# Mutating a minibinder against a bacterial STAS/SEC14 domain-containing protein

Target sequence: MAVTVIEGVDGKAIEVRMNGTLTHEDYQHFVPVIEKRIEQSGKIRLLVILDDFDGWTAGAMWDDIKFDVKHFSDIERLAIVGETKWESAMATFCRPFTTAAIKYFDHAELKAAEEWISEESD

Starting binder sequence: SLAGLKIFLRKLKKFIKLLEEFIEELRRRIEEEDDDDEEEEEELEIAEAFLRMFKRLERKLERMIENGGEEELDEYERKLVGFAAFDMFKALR

The two are predicted to dock like this:
């Protein structure tokens, strides 16, 4: 099992736990779950947890590109929790170019990621 | 930040390689299938368009590195960097 989806509290937050290597079949299973929530709630917040994650197959990578093109504006917050091998120089380079609220956390910061995803904006 | 640009380019090259692999798998499937599949041929065309866009960005970033980071990205290129950053960090840690 490479992907587990857990619906969060109160309709907007979705936790997606990615484990091992993601395949096209994994996207076929989890994408409809996310799309249904988008239909119900409009914009959503994603908490993506990379837990012993080994990457994508080529098919899964293409599925992710398609998902992102279709739903880029439907995601108001994206938290990615994983190893913190992002170098700060790359994050600084990318900052002017990203439009979604995206934050990166290491595993020790999982609680902060959960708090940020659940933060009330109303 | 020339250092951040170099790291981004390294990840972009891996991203392009995966997209090339998908395209080759899709081409093989289209050639080997015995029925009409317009959806796969349209999908191939779209994927190839993305590959061309990412390869053009790759060449631009390589030039920026050669010029010490003095060349600037145009508005289209900036949006493409943002899209790639959004998508590829999940896959290419």
């Amino acid at each position: 099992m490479a992907v587990t989806v857990i619906e969060g509290v109160d309709g907007k937050a979705i936790e997606v736990r990615m484990n091992g290597t993601l395949t096209h079949e994994d996207y076929q299973h989890f994408v409809p779950v996310i799309e249904k929530r988008i239909e119900q709630s409009g914009k959503i917040r994603l908490l993506v947890i990379l837990d012993d994650f080994d990457g994508w197959t080529a098919g899964a990578m293409w599925d992710d590109i398609k998902f992102d093109v279709k739903h880029f504006s439907d995601i108001e917050r994206l938290a990615i929790v994983g190893e913190t091998k992002w170098e700060s120089a790359m994050a600084t380079f990318c900052r002017p170019f990203t439009t979604a609220a995206i934050k990166y956390f290491d595993h020790a910061e999982l609680k902060a990621a959960e708090e940020w995803i659940s933060e009330e904006s109303d | 930040s020339l250092a951040g640009l170099k790291i981004f380019l390294r990840k972009l090259k891996k991203f392009i390689k995966l997209l090339e692999e998908f395209i080759e798998e899709l081409r093989r499937r289209i050639e080997e299938e015995d029925d009409d599949d317009e959806e796969e041929e349209e999908e191939l065309e779209i994927a190839e368009a993305f590959l061309r866009m990412f390869k053009r960005l790759e060449r631009k970033l390589e030039r920026m590195i050669e010029n010490g980071g003095e060349e600037e990205l145009d508005e289209y290129e900036r949006k493409l960097v943002g899209f790639a950053a959004f998508d590829m960090f999940k896959a290419l840690r």

All structures and binding outcomes here are computed predictions, not measurements.

## F86L and A91M

Binder F86, in helix 3, touches target D68, F72, I75, L78, A100 and I102, while binder A91, in the tail, meets target W56. Do F86L and A91M compromise binding?

No, they strengthen predicted binding, and this design becomes the baseline. L86 keeps only target D68 and I102, and M91 stays against W56. Methionine may cover that tryptophan better, but either mutation could be responsible.

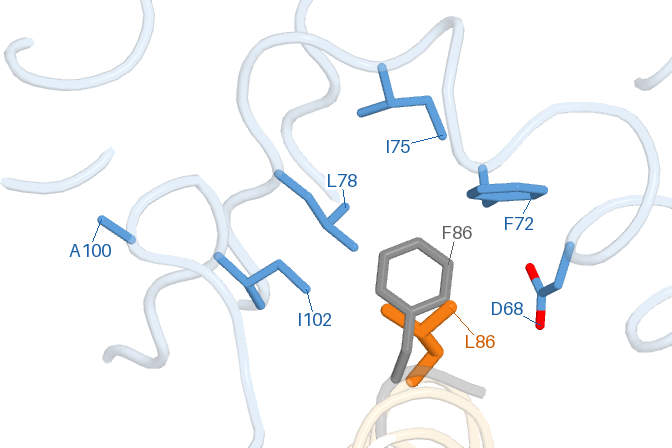
F86L near target D68, F72 and I102, with the old side chain gray, the new one orange and target residues blue. Only one of the repeated predictions is pictured each time, with dashes for its possible hydrogen bonds; some don't hold up in repeat predictions, and the text doesn't count them.

## L5Q

Binder L5, in helix 1, rests against target F93. Does L5Q help or harm?

Neither, really, in the prediction, so the baseline stays. Glutamine still touches F93, and binder K11 gains a salt bridge to target E87. Position 5 apparently tolerates a polar side chain.

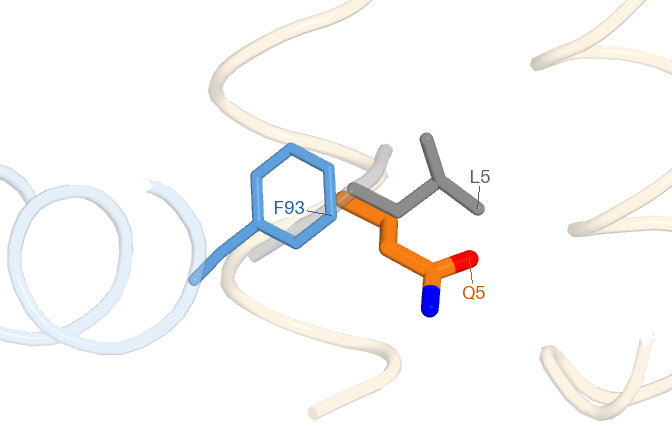
L5Q beside target F93.

## L5V and A47I

Binder L5 touches target F93, and A47, in helix 2, lies against target W62. What is the expected outcome of L5V with A47I?

Probably much weaker binding, so both are dropped. No reliable bound arrangement emerges. Branched isoleucine may crowd W62, though valine could also contribute.

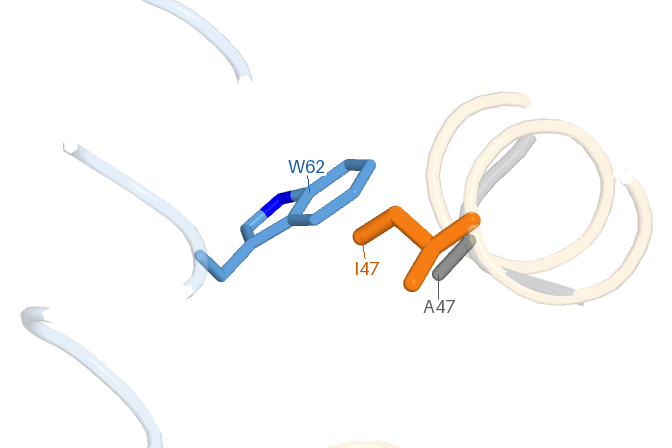
A47I overlaid on the baseline pose beside target W62.

## A47Y and M88I

Binder A47 meets target W62, while M88, in helix 3, meets target M90. What are A47Y and M88I likely to do?

Likely diminish binding greatly, so neither is kept. The binder cannot be placed with confidence. Both enlargements of A47 fare badly, suggesting limited room, although neither is tested alone.

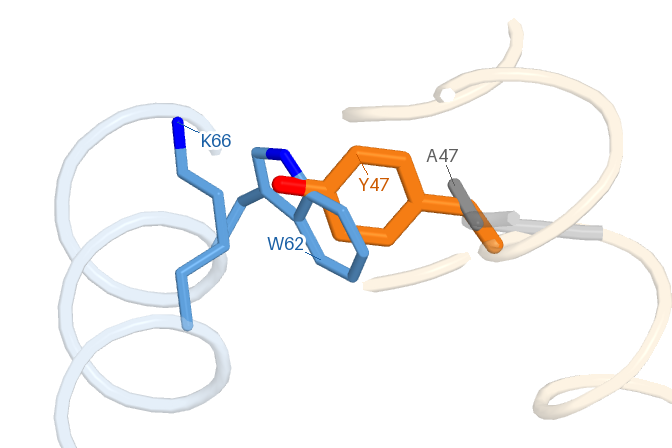
A47Y overlaid on the baseline pose near target W62 and K66.

## V81Y and K90F

In binder helix 3, V81 touches target F97, while K90 lies against target L50, F53 and W56 and forms a salt bridge with D64. What would you expect from V81Y and K90F?

Predicted binding weakens sharply, and the baseline stands. Y81 still meets F97, but F90 now touches target I80 and M90. The binder shifts, and its first helix loses contacts with target M90, F93 and C94. A rigid ring may not fit where flexible lysine does.

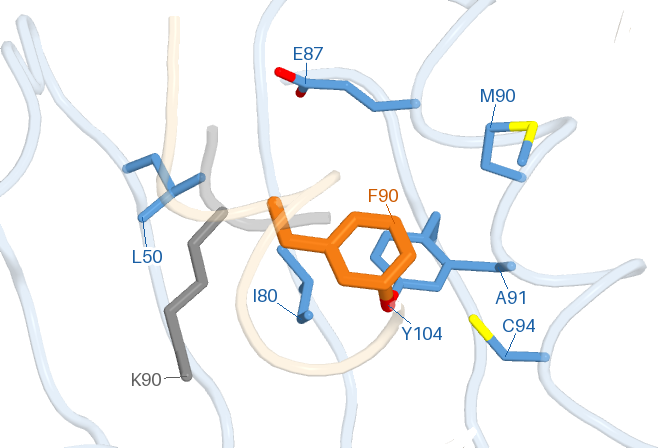
K90F among target L50, I80 and M90.

## L19V and M88Y

Binder L19, in helix 1, contacts target M61 and W62, and binder M88 contacts target M90. Do L19V and M88Y compromise binding?

Yes, severely in the prediction, and both are discarded. Neither new residue holds a consistent contact with the target. Valine may be too short to reach, and tyrosine too bulky to settle in methionine's place.

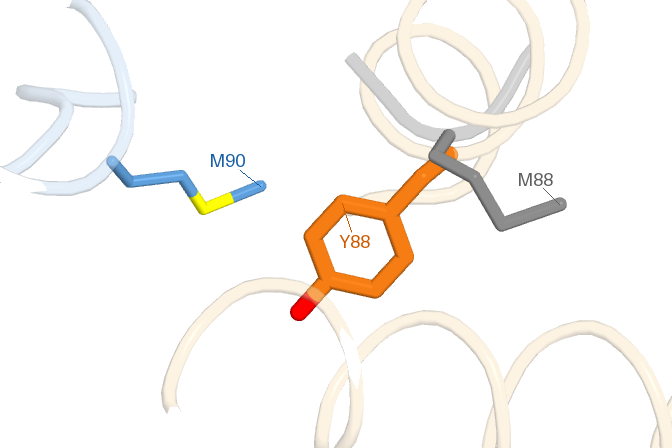
M88Y with target M90.

## L92P

L92, in the binder's tail, only grazes target L50, F53, E83, T84 and E87. Does L92P help or harm?

It helps predicted binding and joins the baseline. Proline nestles against the target loop at F53, D54 and G55, perhaps because its ring steadies the tail in a suitable shape. Binder K11 gains a salt bridge to target E87, while binder K90 loses its bridge to D64.

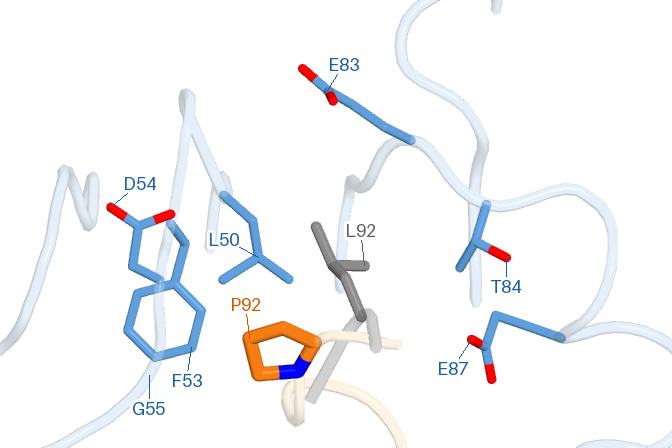
L92P near target F53, D54 and G55.

## E21F

Binder E21, in helix 1, just brushes target A58. What outcome is expected from E21F?

Probably diminished binding, so glutamate stays. Binder F21 and L18 both settle against A58, but added contacts do not explain the decline. One possible cost is leaving much of a hydrophobic ring exposed to water.

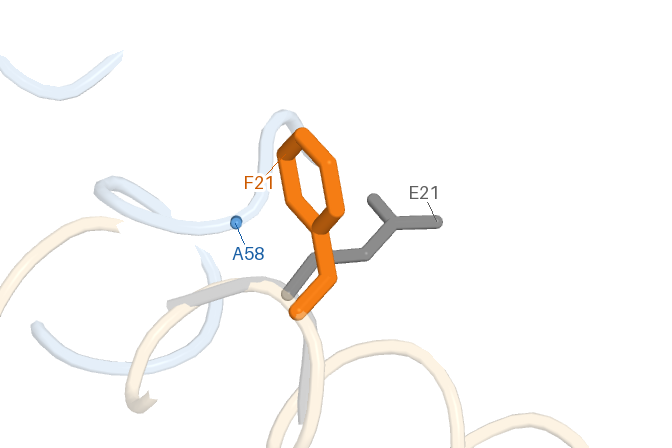
E21F beside target A58.

## I7L and K90F

Binder I7, in helix 1, touches target W86 and M90, and binder K90 now meets target M18, L50, W56 and I80. What are I7L and K90F likely to do?

Likely weaken binding greatly, so neither carries forward. L7 keeps only M90, F90 touches target V48, F53, W56 and I80, and binder F89 loses target Y104. Both designs containing K90F suffer, which casts suspicion on it without isolating it. The D64 salt bridge cannot explain this loss, since the baseline already lacks it.

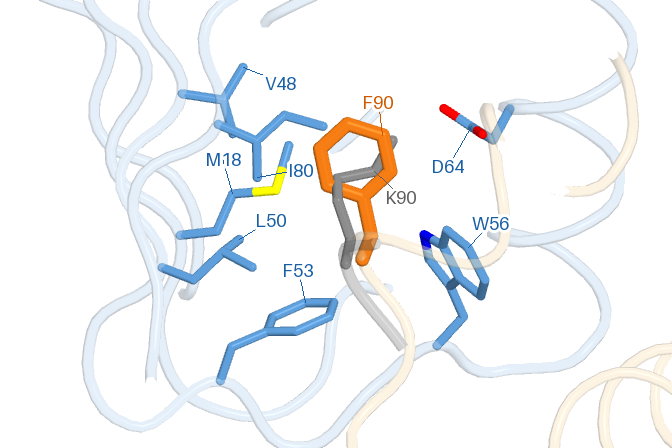
K90F among target V48, F53, W56 and I80.

## F22A and A85K

Binder F22, in helix 1, covers target A58, G59 and W62, while A85, in helix 3, touches target C94. What would you expect F22A and A85K to do?

Probably weaken binding substantially, leaving the baseline unchanged. A22 reaches only A58, K85 merely skims target M90, A91 and C94, and binder F8 loses C94. Removing an aromatic cover and bringing a charge to a nonpolar patch could both be costly.

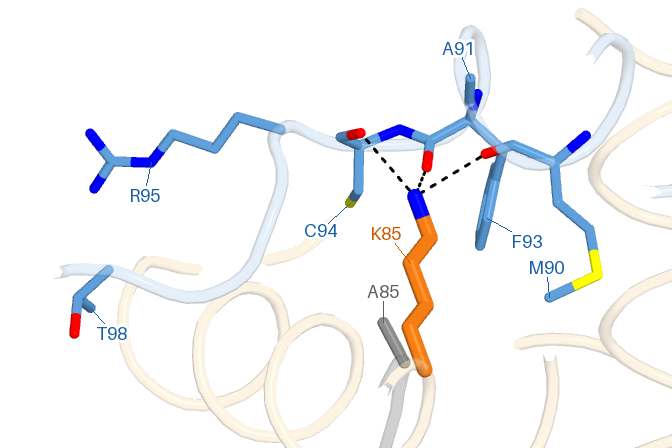
A85K near target M90, A91 and C94.

## F15L and E77Q

Binder F15, in helix 1, sits against target M61 and I65, while E77, in helix 3, has no lasting target contact. Do F15L and E77Q compromise binding?

No, predicted binding strengthens, and both enter the baseline. L15 keeps the same partners, while binder L18, F54 and F89 gain target A58, I65 and W86, respectively. Leucine may let the helices settle more snugly, though removing the charge at position 77 could also matter.

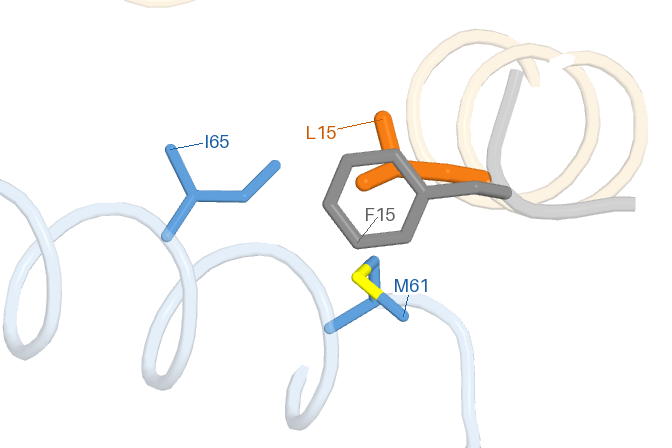
F15L beside target M61 and I65.

## L73I and F89Y

L73, in a binder loop, touches target F97, and F89, in helix 3, sits among target I80, W86, M90, A91, C94 and I102. Do L73I and F89Y help or harm?

They badly harm predicted binding and are set aside. The design yields no dependable complex. Tyrosine's hydroxyl may be hard to bury in this nonpolar pocket, but L73I could share the blame.

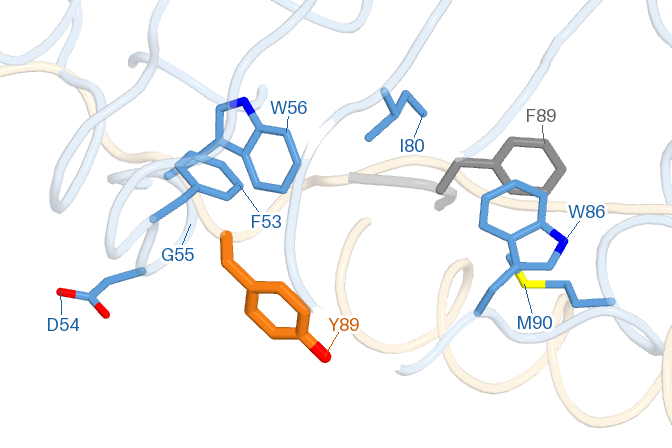
F89Y overlaid on the baseline pose with target I80, W86 and M90.

## E25I

Binder E25, in helix 1, hardly reaches target A58. What is the expected outcome of E25I?

Probably far weaker binding, so E25 stays. The binder's placement becomes uncertain, which so marginal a contact does not explain. Glutamate may suit this stretch of helix better than branched, hydrophobic isoleucine.

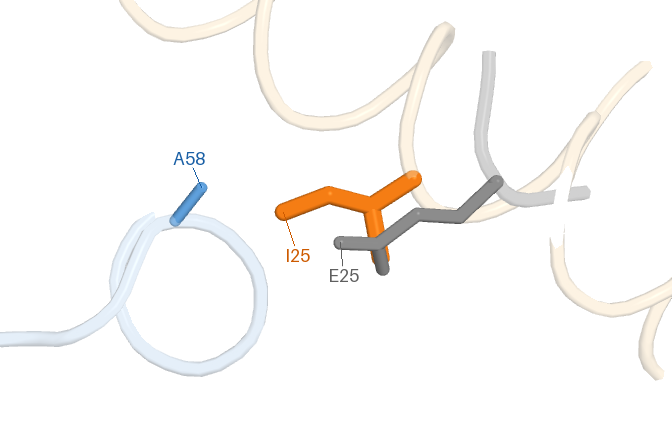
E25I overlaid on the baseline pose near target A58.

## K11H and E43W

Binder K11, in helix 1, pairs with target E87 and touches M90. Binder E43, in helix 2, rests on and hydrogen-bonds to target W62 and pairs with K66. What are K11H and E43W likely to do?

Likely diminish binding sharply, and neither is retained. No convincing bound structure appears. Giving up both charge pairs is a plausible cause, as is crowding by the new tryptophan.

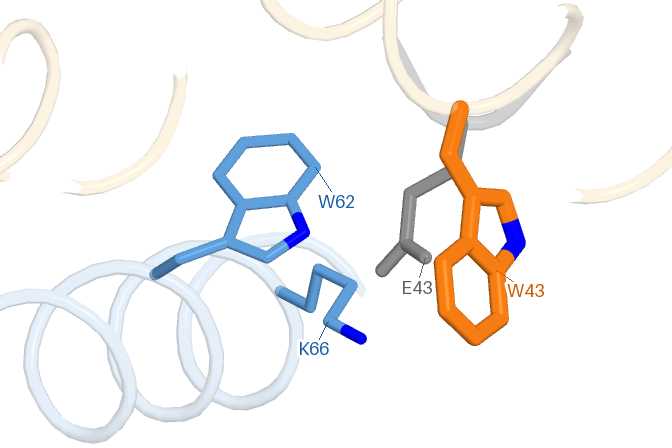
E43W overlaid on the baseline pose beside target W62 and K66.

## F83L

Binder F83, in helix 3, contacts target V69 and F72. What, if anything, would you expect F83L to do to binding?

Probably nothing much, so the baseline keeps F83. Leucine touches target D68 and V69, suggesting that a smaller hydrophobic side chain can serve here.

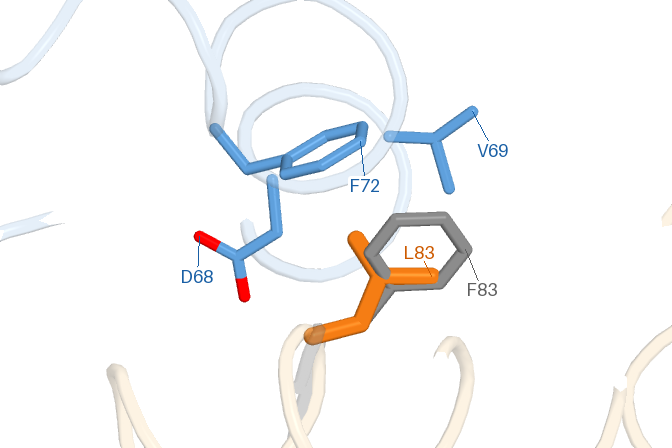
F83L near target D68, V69 and F72.

## L19I and F50D

Binder L19 now touches target W62 and I65, while F50, in helix 2, touches target W62 and V69. Do L19I and F50D compromise binding?

Yes, predicted binding falls steeply, and both are rejected. Each new residue keeps only W62. Aspartate probably pays a penalty for carrying charge onto a hydrophobic surface, and isoleucine may fit less well than leucine.

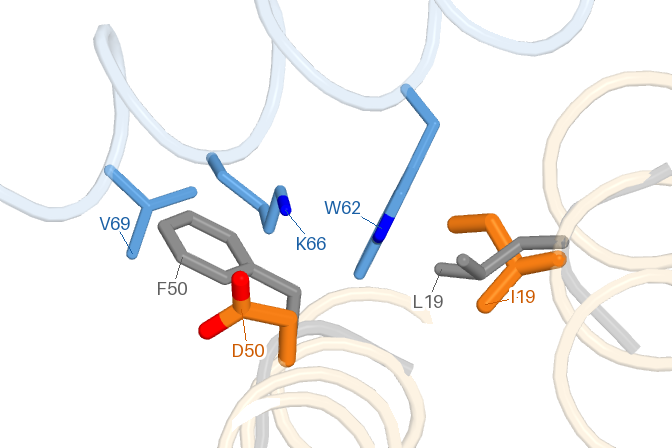
F50D and L19I near target W62, K66 and V69, with the baseline binder overlaid on the new pose.

## The resulting design

The best design carries F15L, E77Q, F86L, A91M and L92P. It is predicted to bind far better than the start, with a confidently modelled interface.

Final binder sequence: SLAGLKIFLRKLKKLIKLLEEFIEELRRRIEEEDDDDEEEEEELEIAEAFLRMFKRLERKLERMIENGGEEELDEYQRKLVGFAALDMFKMPR

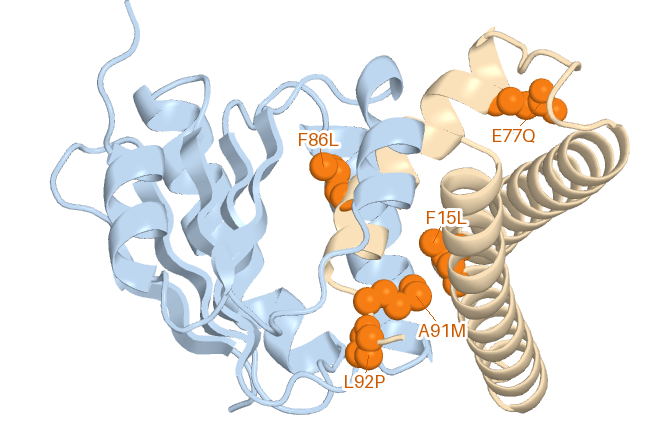
The final complex, with the target pale blue, the binder pale orange and side chains that differ from the start as orange spheres.

## What this target wants from a binder

The predictions favor hydrophobic cover over two helical stretches of the target. Binder L15, L18, L19, F22, A47 and F50 cover the stretch around target M61, W62 and I65. Binder F8, A85, M88 and F89 cover the one around target M90 and C94, with L73 and V81 on nearby F97. Paired mutations suggest keeping positions 47 and 85 small, and phenylalanine at 22, 50 and 89. Leucine suffices at 15, 83 and 86.

At the binder's end, the favored combination is flexible K90 and M91 against target W56, followed by proline against target F53 to G55. Binder K11 and E43 supply charge partners for target E87 and K66.

The predictions argue against hydrophobic replacements for binder E21 and E25. With less certainty about individual mutations, they also discourage charge at 50 or 85, branching next to the backbone at 19, tyrosine at 88 or 89, and phenylalanine at 90.